Interviewer: A loop glutamate, ringed by heavy-chain side chains, marks this site on 4-oxalocrotonate tautomerase from Symbiobacterium. The target reads: MHRERSDRPMPFVTVDHFAGVDPQVRRLLQQRVAQVVVETLGAPPENVRVFTRAFSPEDAYRGDGDAAAALPMIRVELMSGRPLELKRRLMVALARTVAETLEVDVAQIRTVMYENEPYHFCFGETPR

The starting antibody Fv reads: VH: EVQLVESGGGLMRPGGSLKLSCAASGFDLSKFSMSWVRQTPEKRLEWVAYIRRIGGIAYYADTEKGRFTISRDNAKNTLYLQLSSLKIEDTAMYYCVRPPDPKNPKYYWGQGTSVTVSS VL: DIKMTQSPSSMYASLGERVTFTCKASQDIYKQLSWFQQRPGKSPKTLIYRASKLIDGVPSRFSGSGSGQDYSLTISSLEYEDMGVYFCLQNFKQPGTFGGGTKLELK

Predicted complex (target, then binder):
Amino acid sequence: MHRERSDRPMPFVTVDHFAGVDPQVRRLLQQRVAQVVVETLGAPPENVRVFTRAFSPEDAYRGDGDAAAALPMIRVELMSGRPLELKRRLMVALARTVAETLEVDVAQIRTVMYENEPYHFCFGETPR
Amino acid sequence: EVQLVESGGGLMRPGGSLKLSCAASGFDLSKFSMSWVRQTPEKRLEWVAYIRRIGGIAYYADTEKGRFTISRDNAKNTLYLQLSSLKIEDTAMYYCVRPPDPKNPKYYWGQGTSVTVSS
Amino acid sequence: DIKMTQSPSSMYASLGERVTFTCKASQDIYKQLSWFQQRPGKSPKTLIYRASKLIDGVPSRFSGSGSGQDYSLTISSLEYEDMGVYFCLQNFKQPGTFGGGTKLELK
Repeated sequence: MHRERSDRPMPFVTVDHFAGVDPQVRRLLQQRVAQVVVETLGAPPENVRVFTRAFSPEDAYRGDGDAAAALPMIRVELMSGRPLELKRRLMVALARTVAETLEVDVAQIRTVMYENEPYHFCFGETPR
Repeated sequence: EVQLVESGGGLMRPGGSLKLSCAASGFDLSKFSMSWVRQTPEKRLEWVAYIRRIGGIAYYADTEKGRFTISRDNAKNTLYLQLSSLKIEDTAMYYCVRPPDPKNPKYYWGQGTSVTVSS
Repeated sequence: DIKMTQSPSSMYASLGERVTFTCKASQDIYKQLSWFQQRPGKSPKTLIYRASKLIDGVPSRFSGSGSGQDYSLTISSLEYEDMGVYFCLQNFKQPGTFGGGTKLELK
């Protein structure tokens, strides 16, 4: 596992979930998600940002009408260039961690990865 | 087979303390969230306490107001409920319960242990 | 906490009769409701989960329905072994909360 440079802006992880998750559980989720990223990618912890977003039940829908199965959704923003196998391991580990922490069926979780080139980033006022 | 066997109930005076135990067999207690539910003499069911499998986070009914503590000893495969500052309204049959998880929709109940608080 | 109101509190019915119990939540619980049967002297037993799904081994004469705040449990043809108390439980928000129960007695 290769240690990444600390000036790299990724990875970011956003977890969309239904409202009603305790603040303590939300903090635990954020911490566990960050740890999975650090362990899987070898990323410096200061480069990992985790966000959780809560949705009212009436604000999410799955096309077959099973609205309760519309979340959680995991979005990963990652700088391009890592091997496919590593990215797949990360997505699986994130889904498992989110499912365990939120006590939902891992089968209902969808994880999407968005890759960006380095020159698509800006550090504050400094384009990279 | 999942089995839950409660013990430690008894007759107490107000202000007393008891520690209830729930011996689990047929599954690894550490892998499941667990709960205590009580049934009053009027046959009403009331949730008492819940402990999550991940992170050890515990929740309590507002009615106990910090008097009860749920815990587990994974080496002994045993769940506990510490009852303190007992009141007459705590009189109930106390059940150890394994609530549903995403793969298991069924609640598993023990036989209960009786707690009576009277002066 | 989400309040669960069950009705009736008790009923008498004959063998073979169709009976229905109701459970009303104080807010939408998005079908996150379980039904339990407690026979005399026994611990509660799960019959129905997610409002309408039968637990394996529960007789098909039991059915659940409802959405939003309003839910019901139906026994299509009452049998002697169905005597007991029936409870609903919402498990949408922790802590789960129970209805007050419906006592079913046979004539």

How do we label things?

Designer: That glutamate is Glu103. Target residues have no prefix, while H: and L: mark the binder's heavy and light chains, each numbered sequentially. All structures and outcomes here are predictions, with nothing measured.

Interviewer: Tell me if H:P102R compromises binding.

Designer: Yes, it is predicted to. This CDR-H3 proline rests against Glu103, Val104 and Asp105. Arginine might seem suited to those acids, but the mutant has no reliable pose, so a compact, rigid residue may fit better.

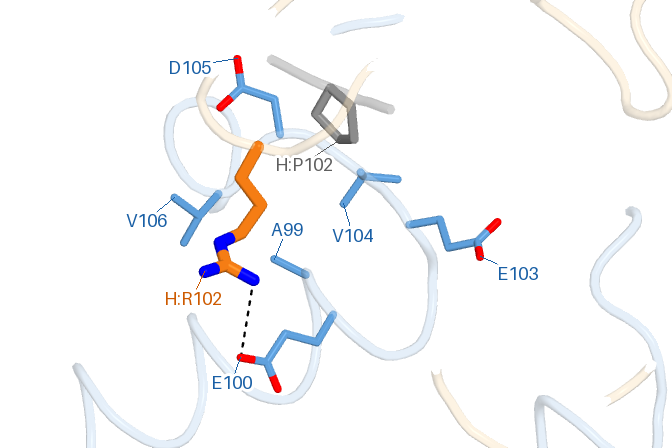
H:P102R near target Glu103, Val104 and Asp105, with the old side chain gray, the new orange and target residues blue. These views use one predicted model apiece and draw its polar contacts as dashes; the discussion ignores those that don't recur across predictions.

Interviewer: After L:Y30V, how well does it bind?

Designer: Less well, by prediction. The CDR-L1 tyrosine lies against Pro57 and hydrogen-bonds to Glu58. Valine is probably too short to replace those contacts, and the pose becomes uncertain.

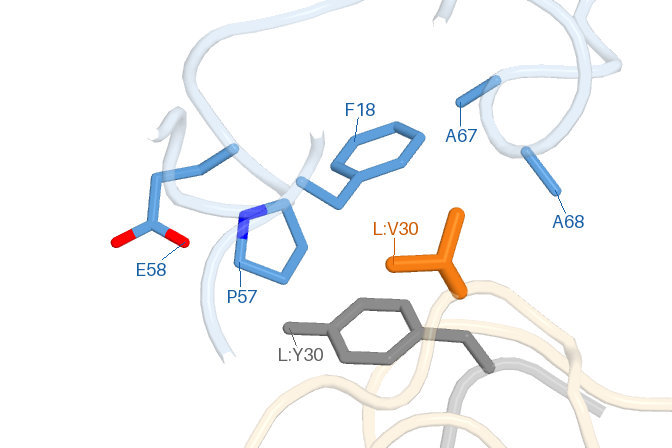
L:Y30V near target Phe18, Pro57 and Glu58.

Interviewer: Does H:S33K with H:R52K and H:Y59R outperform the working design?

Designer: No, it is predicted to underperform. H:Ser33 in CDR-H1 hydrogen-bonds to Glu103. In CDR-H2, H:Arg52 forms a salt bridge with Glu103, touches Val25 and hydrogen-bonds to the Thr101 backbone, while H:Tyr59 meets Asp22. No dependable pose remains, and blame can't be divided.

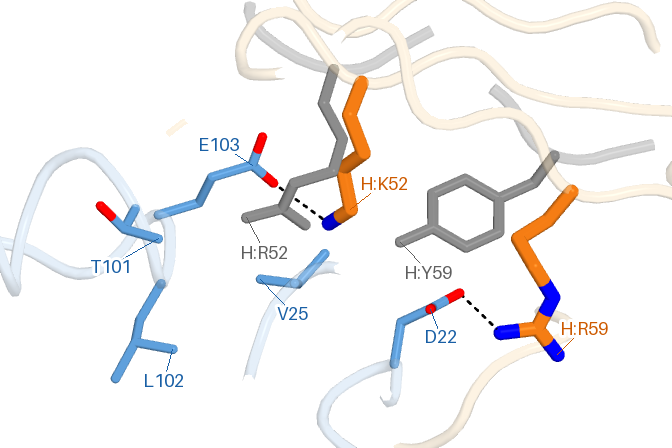
H:R52K and H:Y59R near target Asp22, Thr101 and Glu103.

Interviewer: Tell me if H:S33Y, H:R53H and H:I57L compromise binding.

Designer: They are expected to. In CDR-H2, H:Arg53 only grazes Glu100 and Glu103, while H:Ile57 sits on helical Gln24 and Val25. A tyrosine replacing the serine might crowd Glu103, but without a trustworthy pose that is conjecture.

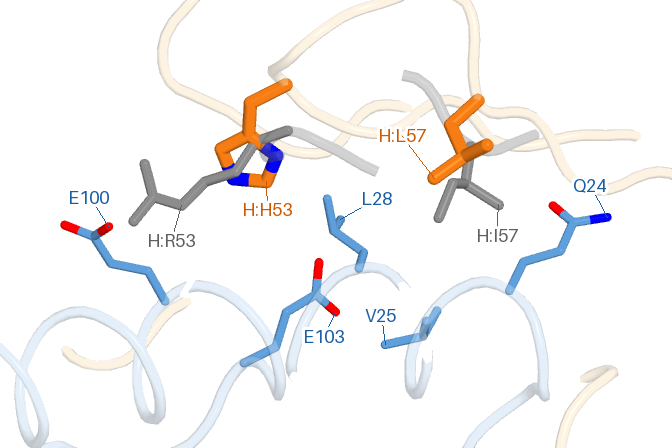
H:R53H and H:I57L overlaid on the earlier pose, near target Gln24, Val25 and Glu100.

Interviewer: How well does it bind after H:S33V, H:Y50F and L:Y30Q?

Designer: Probably less well, as modelled. H:Tyr50 in CDR-H2 also hydrogen-bonds to Glu103, so the heavy-chain changes strip hydroxyls from around that acid, while Pro57 loses its neighbouring ring. The mutant can't be placed with confidence.

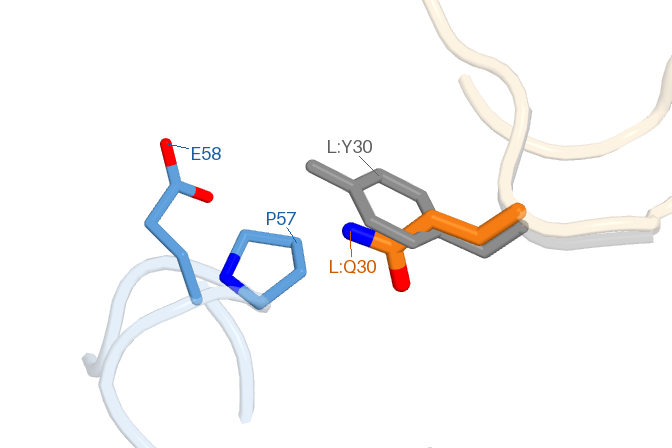
L:Y30Q overlaid on the earlier pose, near target Pro57 and Glu58.

Interviewer: Does H:R52S with H:I57Y and L:R50G beat the working design?

Designer: No, its predicted binding is weaker, with no settled pose. It removes the arginines pairing with Glu103 and, from CDR-L2, with Asp66, and adds bulk beside Val25. Any of these could be responsible.

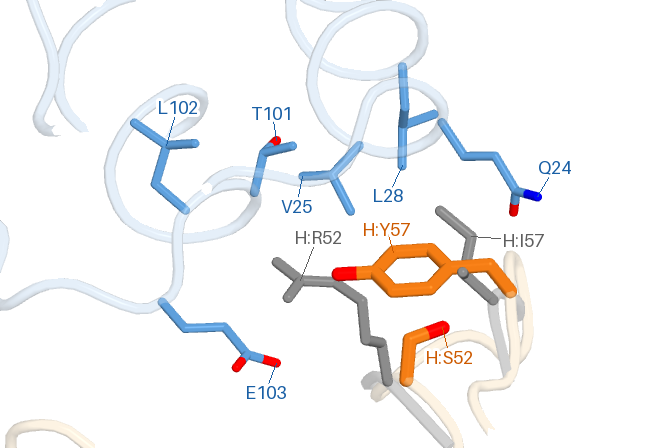
H:I57Y and H:R52S overlaid on the earlier pose, near target Val25 and Glu103.

Interviewer: Tell me if H:G55A, H:Y59L and L:R50L weaken binding.

Designer: In the prediction, yes. H:Gly55 in CDR-H2 just brushes Leu28. The leucines put hydrocarbon where Asp22 and Asp66 had polar partners, which may be costly, though the pose is too uncertain to tell.

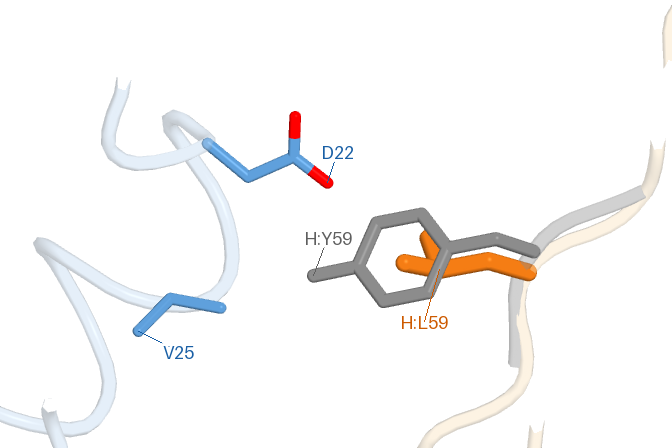
H:Y59L overlaid on the earlier pose, near target Asp22 and Val25.

Interviewer: After H:I57P, H:Y59H and L:Y30E, how does it bind?

Designer: Less well, the model suggests, and no clear pose emerges. Proline could distort the loop facing Gln24 and Val25, histidine alters the contact with Asp22, and glutamate could repel Glu58.

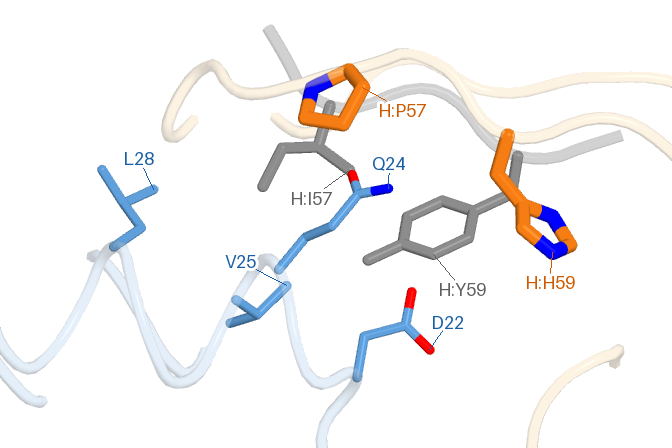
H:I57P and H:Y59H overlaid on the earlier pose, near target Asp22, Gln24 and Val25.

Interviewer: Does L:D28N with L:Y30M and L:K93Q outperform the working design?

Designer: Yes, it is predicted to, and it becomes the working design. L:Met30 reaches Phe18, Ala67 and Ala68 as well as Pro57, a nonpolar patch suiting a flexible, greasy chain. Where the aspartate had no steady contact, neutral L:Asn28 meets Pro57 and takes over the hydrogen bond to Glu58. L:Gln93 in CDR-L3 gains Gly20, although H:Pro102 loses touch with Glu103.

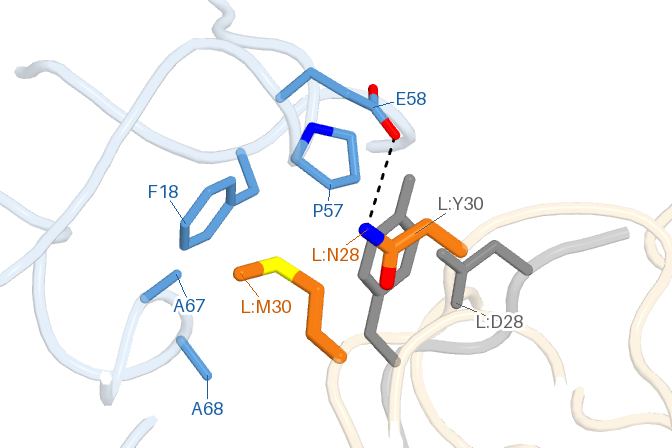
L:Y30M and L:D28N near target Phe18, Pro57, Glu58, Ala67 and Ala68.

Interviewer: Tell me if H:Y59R alone compromises binding.

Designer: It doesn't; predicted binding strengthens, and the change stays. The tyrosine lay against Asp22, whereas the arginine hardly reaches it. Opposite charges may help, but the contacts don't explain the gain. Its earlier appearance in a weaker mutant shows how combinations can hide a useful change.

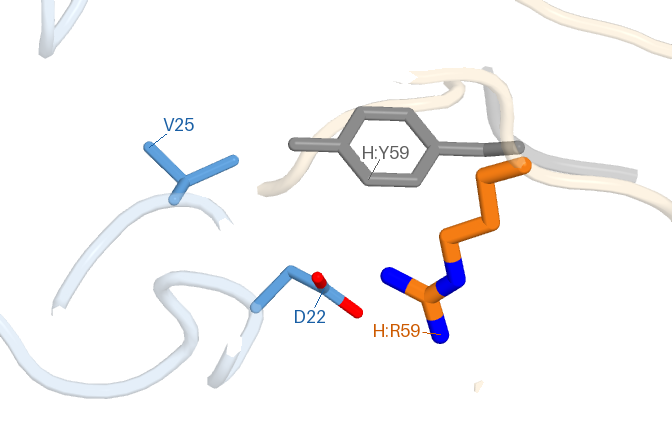
H:Y59R near target Asp22 and Val25.

Interviewer: How well does it bind after H:I54L, H:I57Y and H:P102Y?

Designer: Far less well, by prediction, with no credible pose. H:Ile54 in CDR-H2 leans on Arg32 and Glu100, H:Ile57 now covers Leu28 too, and the proline meets Val104 and Asp105. Perhaps these spots can't accommodate larger or reshaped side chains.

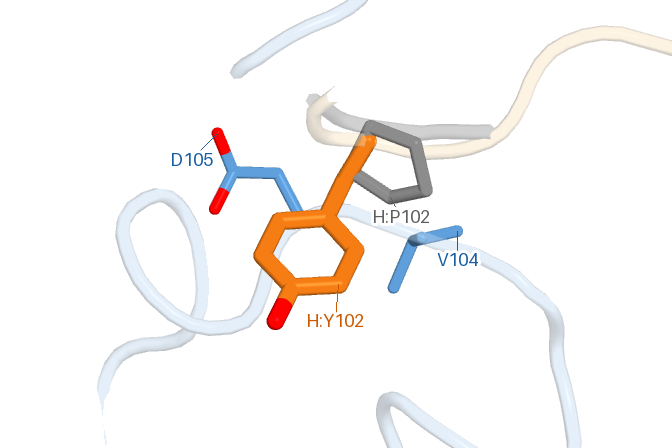
H:P102Y overlaid on the earlier pose, near target Val104 and Asp105.

Interviewer: Does H:R52E with H:R53E and H:I54M outperform the working design?

Designer: No, it is predicted to fall far behind. Acids replace the arginines facing Glu100 and Glu103, so repulsion plausibly explains the lack of a reliable pose. The methionine's share is unknown.

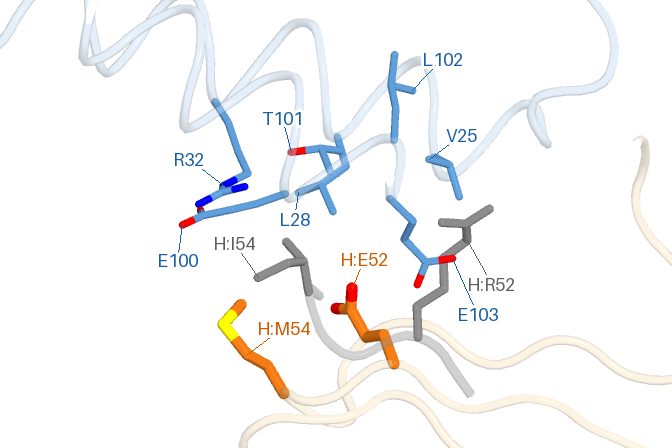
H:R52E and H:I54M overlaid on the earlier pose, near target Arg32, Glu100 and Glu103.

Interviewer: Tell me if the reversion L:M30Y compromises binding.

Designer: Yes, computed binding weakens. Tyrosine keeps Pro57 and bonds to Glu58 again, but gives up Phe18, Ala67 and Ala68. Nearby, L:Asn28 loses Pro57, L:Phe92 loses Phe18 and L:Gln93 loses Gly20. This isolates methionine's benefit and suggests it helps its neighbours settle too.

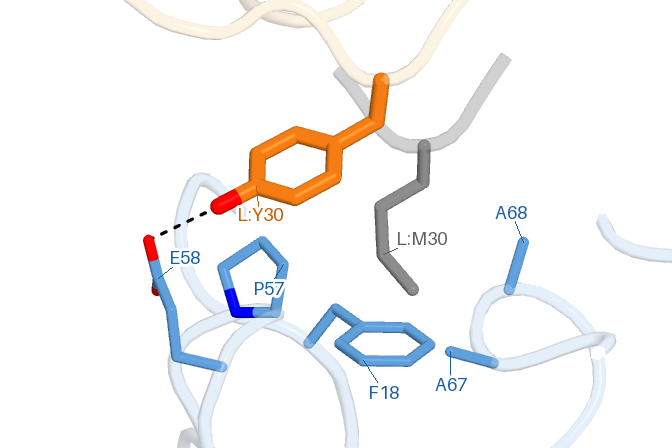
L:M30Y near target Phe18, Pro57, Glu58, Ala67 and Ala68.

Interviewer: After H:Y50L, H:R52K and H:I54T, how does it bind?

Designer: Much less well in the model, with no secure pose. Glu103 loses the tyrosine's hydroxyl, and threonine offers Arg32 and Glu100 less surface. Lysine keeps the charge but may not bridge Glu103 and the Thr101 backbone as arginine's broad tip does.

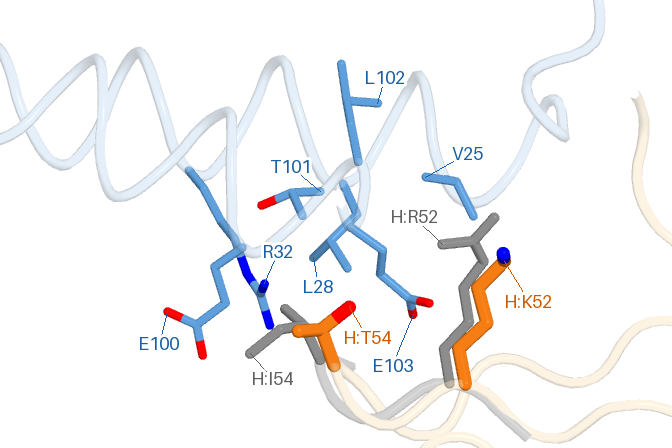
H:I54T and H:R52K near target Arg32, Thr101 and Glu103.

Interviewer: Does H:Y50N with H:D101S and L:F92Q outperform the working design?

Designer: Yes, by prediction, so all three carry forward. H:Asn50 gives up the hydrogen bond to Glu103, and L:Gln92 in CDR-L3 merely skims Phe18 and Ala19, where phenylalanine pressed on Phe18 and Pro57. Neither residue at H:101 in CDR-H3 makes steady contact, but H:Pro102 regains Glu103. Removing an acid near this acidic loop may help; the contacts alone don't account for the improvement.

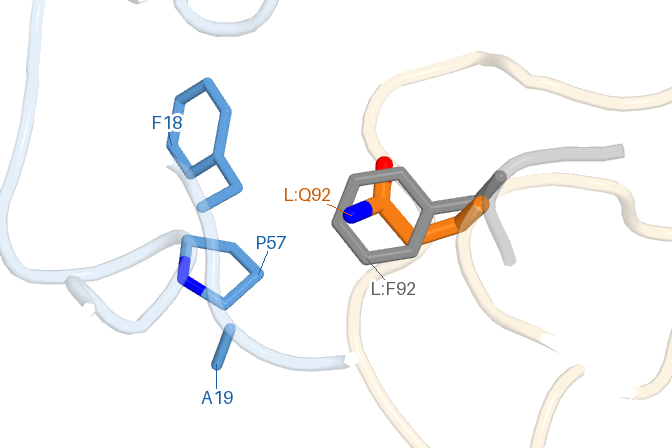
L:F92Q near target Phe18, Ala19 and Pro57.

Interviewer: Tell me if H:G55E, H:R59K and L:N28Q compromise binding.

Designer: Yes, modelled binding drops. H:Glu55 adds contact with Leu28, though it sets a charge against hydrocarbon. H:Arg59 by now forms a salt bridge with Asp22, which lysine preserves. The longer L:Gln28 keeps Pro57 but misses the bond to Glu58, one possible cause.

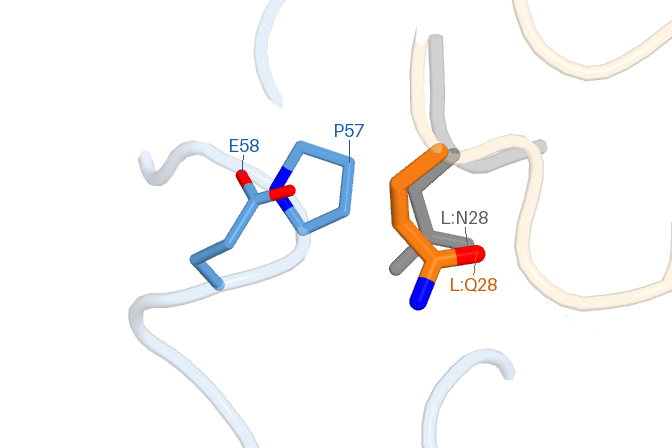
L:N28Q near target Pro57 and Glu58.

Interviewer: After H:P100K, how well does it bind?

Designer: Better, by prediction, and it is kept. Neither residue at this CDR-H3 position touches the target steadily, yet L:Gln32 in CDR-L1 gains contact with Ala68. The effect seems indirect, perhaps through loop flexibility or added positive charge.

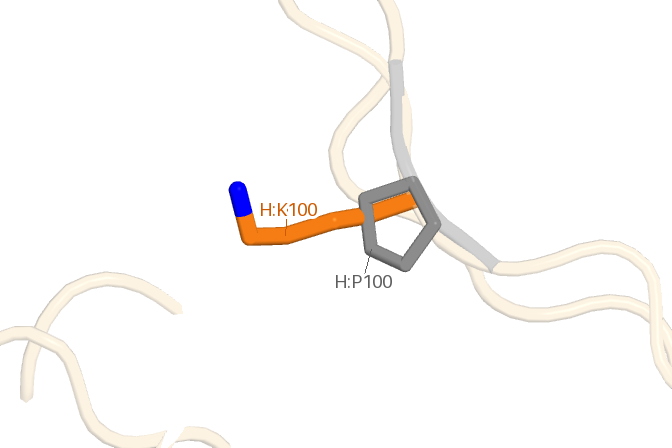
H:P100K, with no target residue close enough to draw.

Interviewer: Which design is best overall?

Designer: That last mutant, predicted to bind far better than the start, with a confidently modelled interface. It carries H:Y50N, H:Y59R, H:P100K, H:D101S, L:D28N, L:Y30M, L:F92Q and L:K93Q, and reads: VH: EVQLVESGGGLMRPGGSLKLSCAASGFDLSKFSMSWVRQTPEKRLEWVANIRRIGGIARYADTEKGRFTISRDNAKNTLYLQLSSLKIEDTAMYYCVRPKSPKNPKYYWGQGTSVTVSS VL: DIKMTQSPSSMYASLGERVTFTCKASQNIMKQLSWFQQRPGKSPKTLIYRASKLIDGVPSRFSGSGSGQDYSLTISSLEYEDMGVYFCLQNQQQPGTFGGGTKLELK

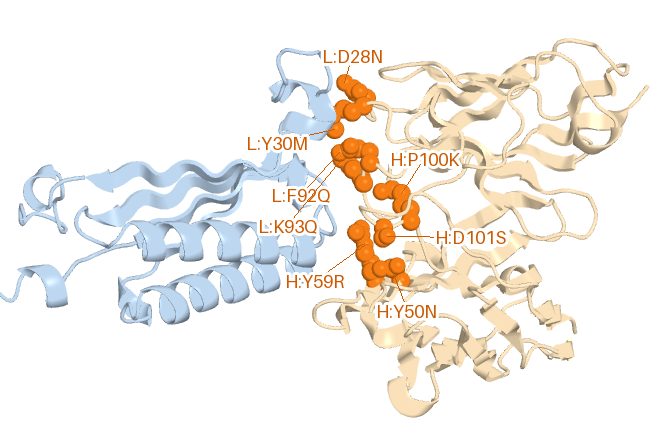
The final complex, target pale blue and binder pale orange, with side chains that differ from the start as orange spheres.

Interviewer: So what does this target want?

Designer: The predictions favor positive and polar partners for its acids: H:Arg52 and H:Ser33 at Glu103, H:Arg59 at Asp22, H:Lys103 at Asp105 and L:Asn28 at Glu58. They favor flexible, nonpolar L:Met30 across Phe18, Pro57, Ala67 and Ala68, flanked by glutamines at L:32 and L:93, and compact H:Pro102 against the Glu103 loop. Isoleucines at H:54 and H:57 cover the helices, though their replacements appear only in combinations.

They disfavor valine or tyrosine at L:30 and arginine at H:102. With less certainty, since other changes came along, avoid replacing H:Arg52 or H:Ser33, or setting acids opposite Glu100 and Glu103.